The target is a bacterial DUF4440 domain-containing protein.

Target sequence: MHDLGIQFFIGLESRVWDALTNGDADADLELLSADFVGVYPTGFASRADHANQLSDGPSIASYSITKAKLIEVSTDAAMLCYRADYQRPQSSVDESMFISSLWLRKDGRWQNTFSQDSPANP

Starting nanobody sequence: EVQLVESGGGLVQPGGSLTLSCAASGFTFSLYYMAWYRQAPGKKRELVAGVTYSGSTDYMDSVKGRFTISRDNAKNSVYLQMNSLRAEDTAVYYCAARSPGMRRPKYWGQGTLVTVSS

The predicted pose of the binder on its target:
Amino acid sequence: MHDLGIQFFIGLESRVWDALTNGDADADLELLSADFVGVYPTGFASRADHANQLSDGPSIASYSITKAKLIEVSTDAAMLCYRADYQRPQSSVDESMFISSLWLRKDGRWQNTFSQDSPANP
Amino acid sequence: EVQLVESGGGLVQPGGSLTLSCAASGFTFSLYYMAWYRQAPGKKRELVAGVTYSGSTDYMDSVKGRFTISRDNAKNSVYLQMNSLRAEDTAVYYCAARSPGMRRPKYWGQGTLVTVSS
Repeated sequence: MHDLGIQFFIGLESRVWDALTNGDADADLELLSADFVGVYPTGFASRADHANQLSDGPSIASYSITKAKLIEVSTDAAMLCYRADYQRPQSSVDESMFISSLWLRKDGRWQNTFSQDSPANP
Repeated sequence: EVQLVESGGGLVQPGGSLTLSCAASGFTFSLYYMAWYRQAPGKKRELVAGVTYSGSTDYMDSVKGRFTISRDNAKNSVYLQMNSLRAEDTAVYYCAARSPGMRRPKYWGQGTLVTVSS
């Protein structure tokens, strides 16, 4: 069991959301592992697919993370589950997801290796 | 092979109406959020209207009350009813498909030109 608490992993997750909000593709790529898999209702996305959301600038205007739960898997692995509410640029409608994100530590670095997004019923 | 084919563009007078259609094939249409974007000369492409797979809609402010997006999953089609058209609505209109959770479209159509001119 690692001694890092839920606020540490909310912090890691927030860095990914901040990269999306700032249009920072380099920051997004550094936070995701090379073998990252994103799971969506329409199929899978790679690390490169995730960063490509930023090819024309920020992909998120605002976000909030609520209802967070941490599942401690091992000393070097944790899953953060949470509700995200966010707006896309130029959209007036919030989108909501329940998200599971797996964070693994390798060589002293925490990286996101898996994420699954489930649309919340509006 | 994925295709999004727009139709219904043309020349229309200010105050007129036009219906755009987009026929989709090559993917599971009912799982995607569908949207219309437009691009006027010298401008960036902008989101006009979107509809989720559950039917929730969103519109840019300048078209609210004038434009209506709808979808028909049985026909793999999305529509944009445009009423009370104005000169500033002149643009190429693009149909787009986006995965829920992804923030930018995965698939784009070729576009259909709408010209609003007297």

Every structure and binding outcome here is predicted by computation, not measured in a laboratory.

## Trial 1: Positions 58, 98 and 104

We change the binder's aspartate 58 to leucine, arginine 98 to leucine and arginine 104 to alanine. Relative to the starting design, our baseline, this is predicted to disfavor complex formation. In the baseline, Asp58 hydrogen-bonds to target Ser91, Arg98 forms a salt bridge with target Glu95, and Arg104 hydrogen-bonds to the target's backbone. The variant cannot be placed reliably, but its nonpolar replacements could make none of these side-chain bonds.

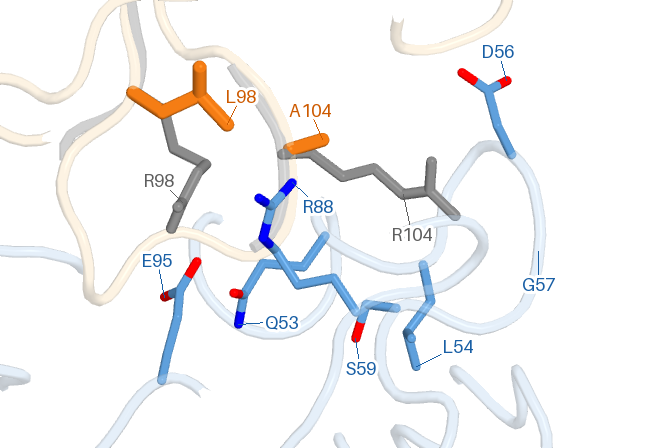
Arginine 104 to alanine and arginine 98 to leucine, overlaid on the baseline pose near target Gln53 and Glu95, with old side chains gray, new ones orange and target residues blue. Only one of the repeated predictions is pictured each time, with dashes for its possible hydrogen bonds; some don't hold up in repeat predictions, and the text doesn't count them.

## Trial 2: Positions 98, 99 and 103

With arginine 98 to phenylalanine, serine 99 to glycine and arginine 103 to tyrosine, predicted binding worsens. Baseline Ser99 hydrogen-bonds to target Thr42, while Arg103 rests against target Trp17, Ser59, Ile60 and Arg88. The new contacts are uncertain, though losing the serine hydroxyl and Arg98's salt bridge could both matter.

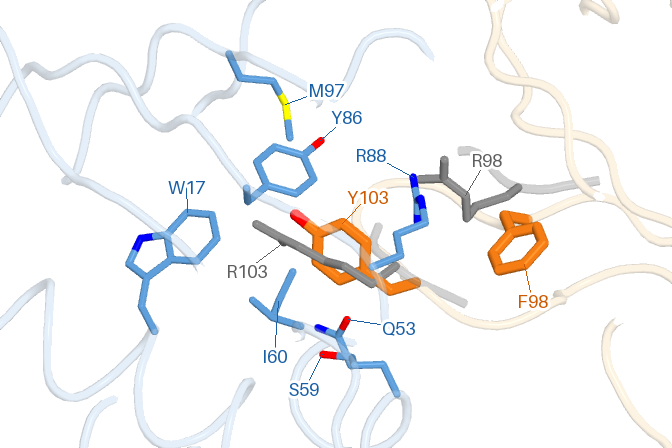
Arginine 103 to tyrosine and arginine 98 to phenylalanine, near target Trp17 and Arg88.

## Trial 3: Positions 98 and 102

Changing arginine 98 to leucine and methionine 102 to threonine makes for a worse predicted binder. Met102 lies against target Tyr40 and Gln53, which a short, branched threonine may struggle to reach, and leucine cannot keep the salt bridge. Without a dependable pose, this remains inference.

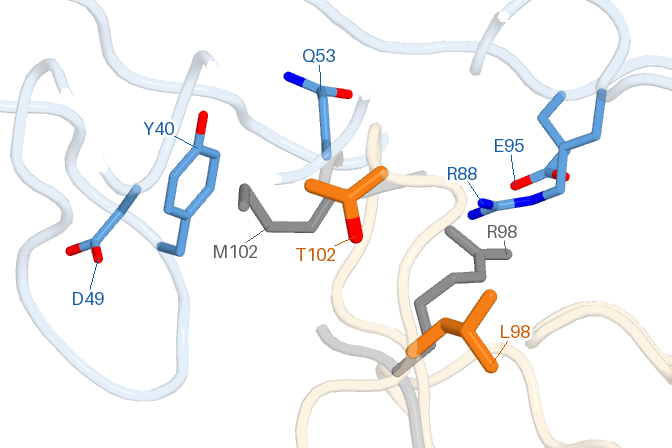
Methionine 102 to threonine and arginine 98 to leucine, near target Tyr40 and Glu95.

## Trial 4: Positions 56, 98 and 100

Serine 56 to leucine, arginine 98 to tyrosine and proline 100 to valine: a worse binder, by prediction. Ser56 only grazes target Pro122, while Pro100 sits against target Pro41. No clear binding geometry emerges. Removing proline may loosen CDR3, the binder's third binding loop, and tyrosine offers target Glu95 no positive charge.

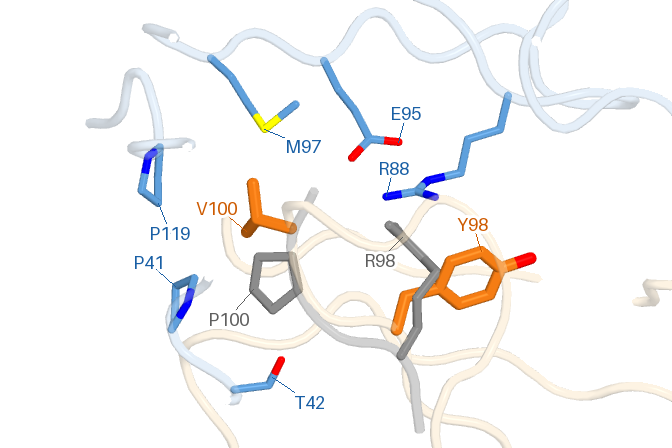
Proline 100 to valine and arginine 98 to tyrosine, near target Pro41 and Glu95.

## Trial 5: Positions 102 and 103

Changing methionine 102 to threonine and arginine 103 to tyrosine leaves the nanobody a weaker predicted binder. Arg98 stays this time, yet the pose is still unresolved. The packing of Met102 on target Tyr40, or of Arg103 around target Trp17, may therefore matter too.

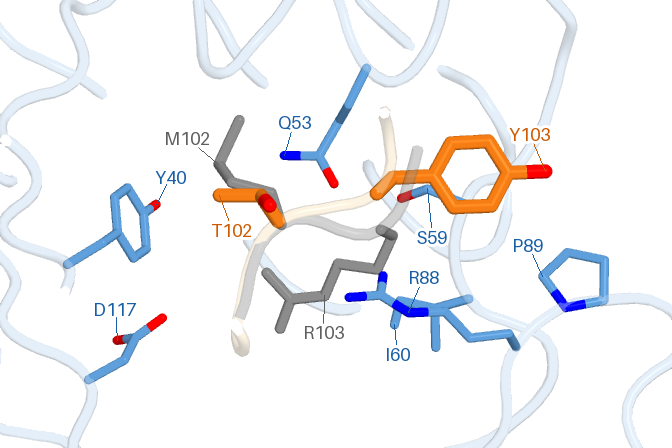
Arginine 103 to tyrosine and methionine 102 to threonine, near target Tyr40, Gln53 and Arg88.

## Trial 6: Positions 57, 99 and 104

Once we change threonine 57 to isoleucine, serine 99 to glycine and arginine 104 to glutamine, affinity is expected to be much lower. Thr57 merely brushes target Val93, so suspicion falls on Ser99's bond to target Thr42 and Arg104's bonds to the backbone of target Gln53, Gly57 and Pro58. We have no trustworthy structure to check that against.

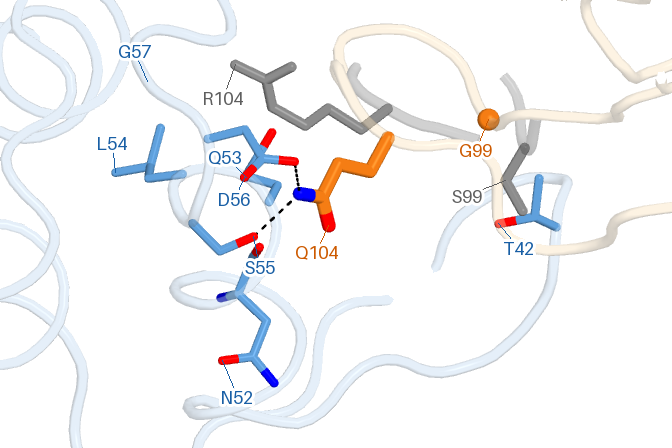
Arginine 104 to glutamine and serine 99 to glycine, near target Thr42, Gln53 and Gly57.

## Trial 7: Positions 33, 101 and 102

Next come tyrosine 33 to phenylalanine, glycine 101 to tyrosine and methionine 102 to histidine. Relative to the baseline, they seem to disfavor the modelled complex. Tyr33 makes little contact, but Gly101 skims target Tyr40, Tyr86 and Met97, where a large ring may not fit. Histidine may also disturb the packing Met102 supplies, although the variant's placement is uncertain.

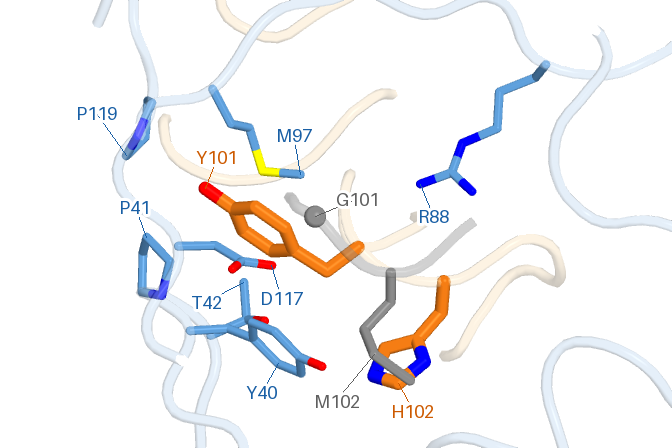
Glycine 101 to tyrosine and methionine 102 to histidine, near target Tyr40, Met97 and Asp117.

## Trial 8: Positions 33 and 56

With tyrosine 33 to phenylalanine and serine 56 to arginine, predicted binding improves. Position 33 remains a marginal contact, while the longer Arg56 reaches the backbone of target Asn121 with a hydrogen bond. Binder Tyr53 also gains packing on target Pro122, and binder Arg103 on target Tyr86. Arg56 is a plausible contributor, but neither substitution is tested alone. Both enter the baseline.

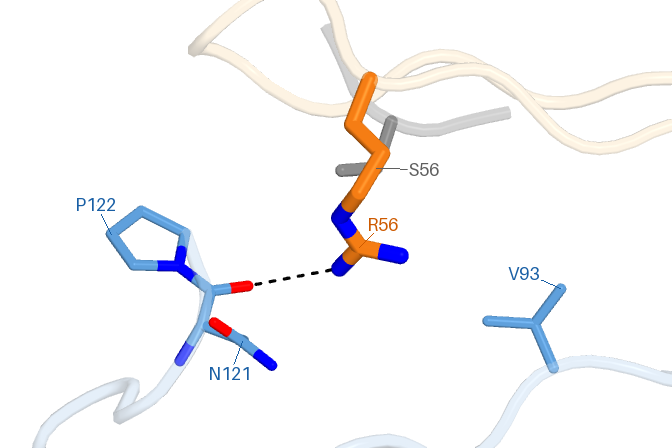
Serine 56 to arginine, near target Val93, Asn121 and Pro122.

## Trial 9: Positions 56 and 104

Changing arginine 56 to tryptophan and arginine 104 to asparagine makes for a far worse predicted binder. In this baseline, Arg56 bonds to target Asn121, and Arg104 has a hydrogen bond to target Ser55 and a salt bridge with target Asp56. The variant has no reliable pose, perhaps because it gives up the reach and charge of both arginines.

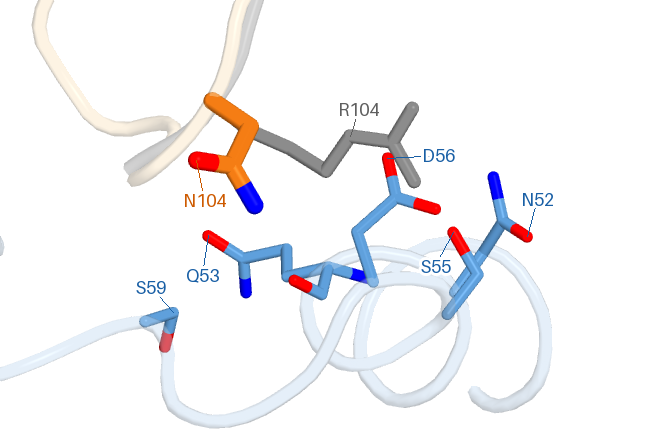
Arginine 104 to asparagine, overlaid on the baseline pose near target Ser55 and Asp56.

## Trial 10: Positions 56 and 98

Arginine 56 to leucine and arginine 98 to tyrosine: a much worse binder, as computed. Leucine's side chain cannot bond to target Asn121, and tyrosine cannot form a salt bridge with target Glu95. The new contacts are unknown, but any relief from repulsion between Arg98 and nearby target Arg88 appears insufficient.

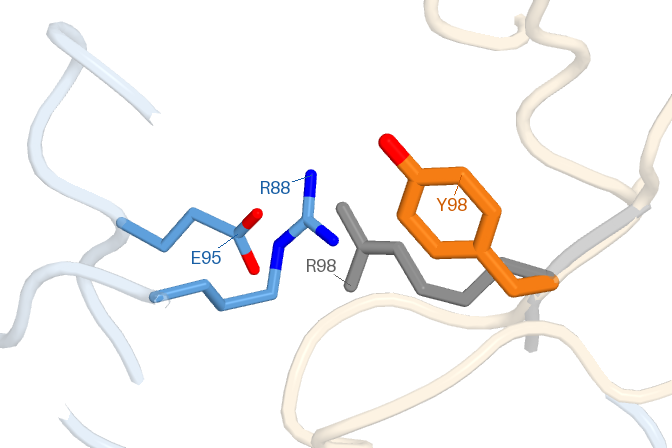
Arginine 98 to tyrosine, overlaid on the baseline pose near target Arg88 and Glu95.

## Trial 11: Positions 33, 98 and 103

Changing phenylalanine 33 to tyrosine, arginine 98 to leucine and arginine 103 to tyrosine leaves us a weaker predicted binder. Phe33 hardly meets the target, so the likelier costs are Arg98's salt bridge and Arg103's packing around target Trp17 and Tyr86. The modelled complex is too uncertain to say more.

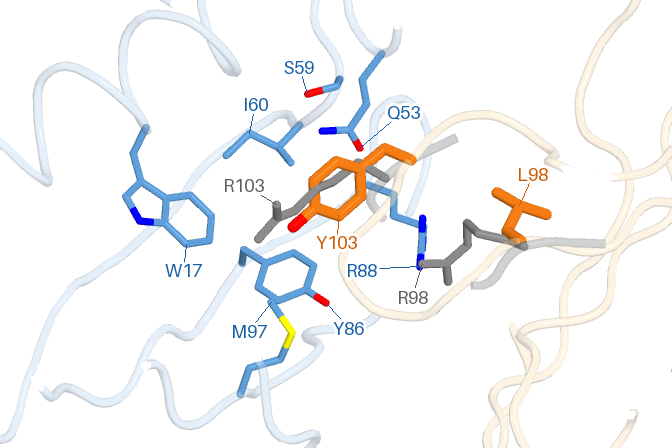
Arginine 103 to tyrosine and arginine 98 to leucine, near target Trp17, Tyr86 and Arg88.

## Trial 12: Positions 103 and 105

Once we change arginine 103 to tyrosine and proline 105 to lysine, affinity is expected to be much higher. The pose shifts. Position 103 leaves the patch around target Trp17 and lays its ring against target Tyr40, Thr42, Ala45, Asp49, His50 and Gln53. Lys105 meets target Thr42, whereas proline has no steady contact.

Elsewhere, binder Leu31, Thr52 and Tyr53 gain contacts with target Pro119, Val93 and Ala120, respectively, while binder Tyr32 loses packing and Ser54 and Ser99 lose hydrogen bonds. Tyr103 also appears in three unfavorable combinations, so context seems important: replacing proline may let the loop rearrange. We carry both substitutions forward.

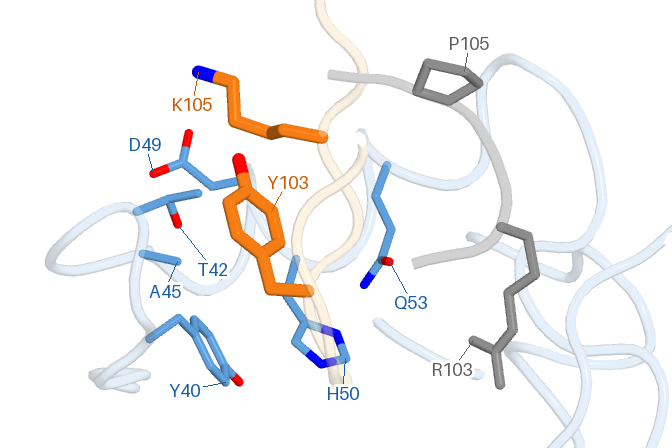
Arginine 103 to tyrosine and proline 105 to lysine, with the old binder overlaid on the new pose near target Tyr40, Thr42 and His50.

## Trial 13: Positions 32 and 103

Relative to the new baseline, tyrosine 32 to asparagine with tyrosine 103 to phenylalanine is predicted to disfavor complex formation. Phe103 keeps most of the ring's packing but loses target Thr42. Asn32 gives up light contacts with target Pro41 and Thr42, and binder Leu31 loses its packing on target Pro119. Either the missing hydroxyl at 103 or the missing ring at 32 could be responsible.

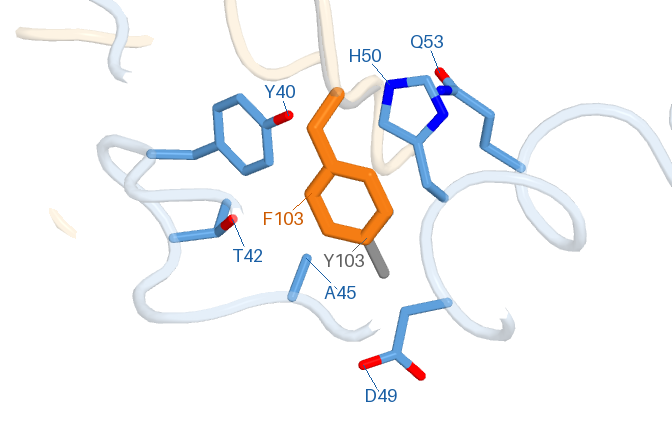
Tyrosine 103 to phenylalanine, near target Tyr40, Thr42 and Asp49.

## Trial 14: Positions 31, 103 and 104

With leucine 31 to isoleucine, tyrosine 103 to histidine and arginine 104 to glutamate, computed binding improves. In the shifted pose, Arg104 lies against target Arg88, positive beside positive, and glutamate turns that pairing into a salt bridge. The new surroundings may explain why this arginine can now be replaced.

His103 hydrogen-bonds to target Thr42 and the backbone of target Asp49, and Ile31 adds packing on target Pro41. Binder Met102 also gains contacts with target Leu20, Tyr40 and His50. We cannot divide the credit, and all three substitutions join the baseline.

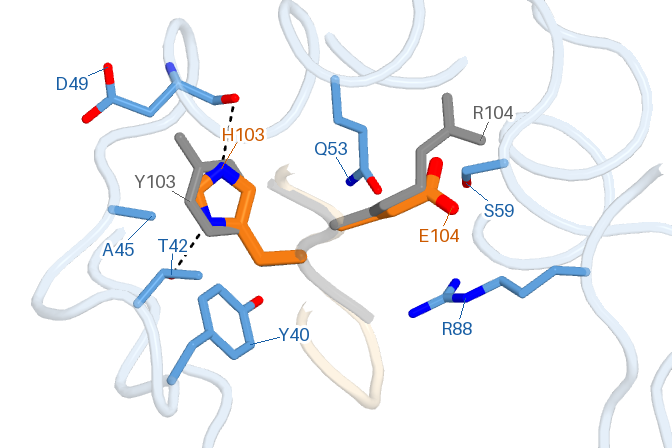
Tyrosine 103 to histidine and arginine 104 to glutamate, near target Thr42, Asp49 and Arg88.

## Trial 15: Positions 102 and 103

Changing methionine 102 to threonine and histidine 103 to tyrosine makes for a worse predicted binder. Met102 reaches a hydrophobic cluster of target Trp17, Leu20, Tyr40 and Ile99. Threonine keeps only Trp17 among these, though it adds a hydrogen bond to target Asp117. Tyr103 lacks histidine's hydrogen bonds, so both substitutions may contribute.

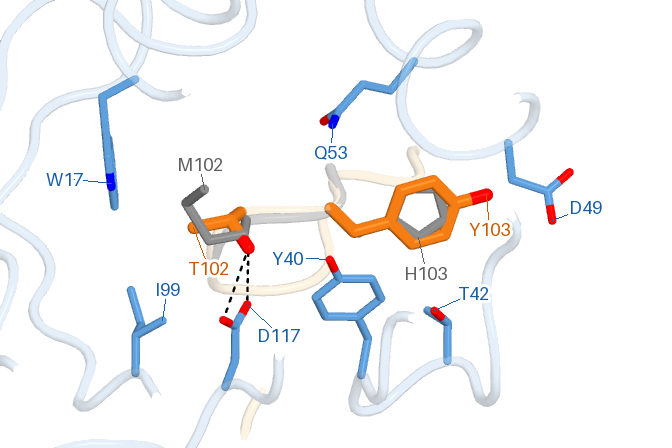
Methionine 102 to threonine and histidine 103 to tyrosine, near target Trp17, Tyr40 and Asp117.

## Trial 16: Positions 99 and 102

Serine 99 to glycine and methionine 102 to threonine: a worse binder, by prediction. Gly99 preserves the backbone bond to target Arg88, but Thr102 again sheds hydrophobic contacts. Binder Arg98 loses its salt bridge, and His103 its bond to target Thr42. New contacts from binder Tyr32 and Leu47 apparently do not compensate.

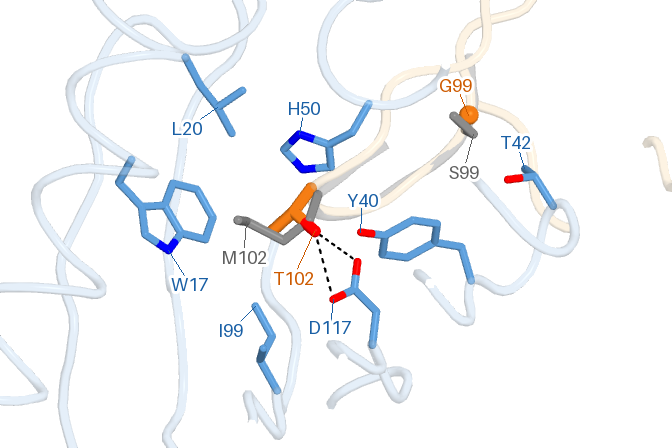
Methionine 102 to threonine and serine 99 to glycine, near target Trp17, Leu20 and Ile99.

## What the predictions favor

The best design comes from trial 14 and is predicted to bind far better than the start, with a confidently modelled interface. It carries Ile31, Phe33, Arg56, His103, Glu104 and Lys105.

Final sequence: EVQLVESGGGLVQPGGSLTLSCAASGFTFSIYFMAWYRQAPGKKRELVAGVTYSGRTDYMDSVKGRFTISRDNAKNSVYLQMNSLRAEDTAVYYCAARSPGMHEKKYWGQGTLVTVSS

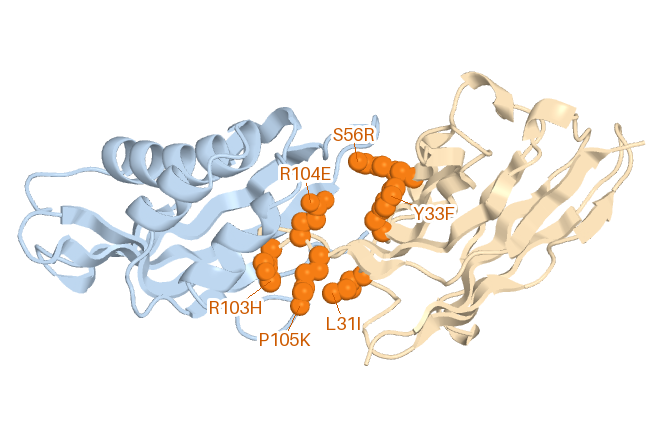
The final complex, with the target pale blue, the binder pale orange and side chains that differ from the start as orange spheres.

Because substitutions always come in groups, our lessons about single positions are inferences. The predictions favor an interface carried by CDR3: a long hydrophobic side chain at 102 for the cluster around target Trp17, a hydrogen-bonding ring at 103 beside target Thr42, and complementary charges, with Arg98 facing target Glu95 and Glu104 facing target Arg88. Lysine at 105 accompanies the favored pose. Support comes from Ile31 and Tyr53 against target prolines, and from hydrogen bonds by Arg56 and Asp58, which end up at target Asp94 and Ser92.

The predictions argue against combinations that remove the charge at 98, put glycine at 99, add bulk at 101 or shorten Met102. They also suggest choosing the charge at 104 to suit the pose: positive beside target Asp56, negative beside target Arg88.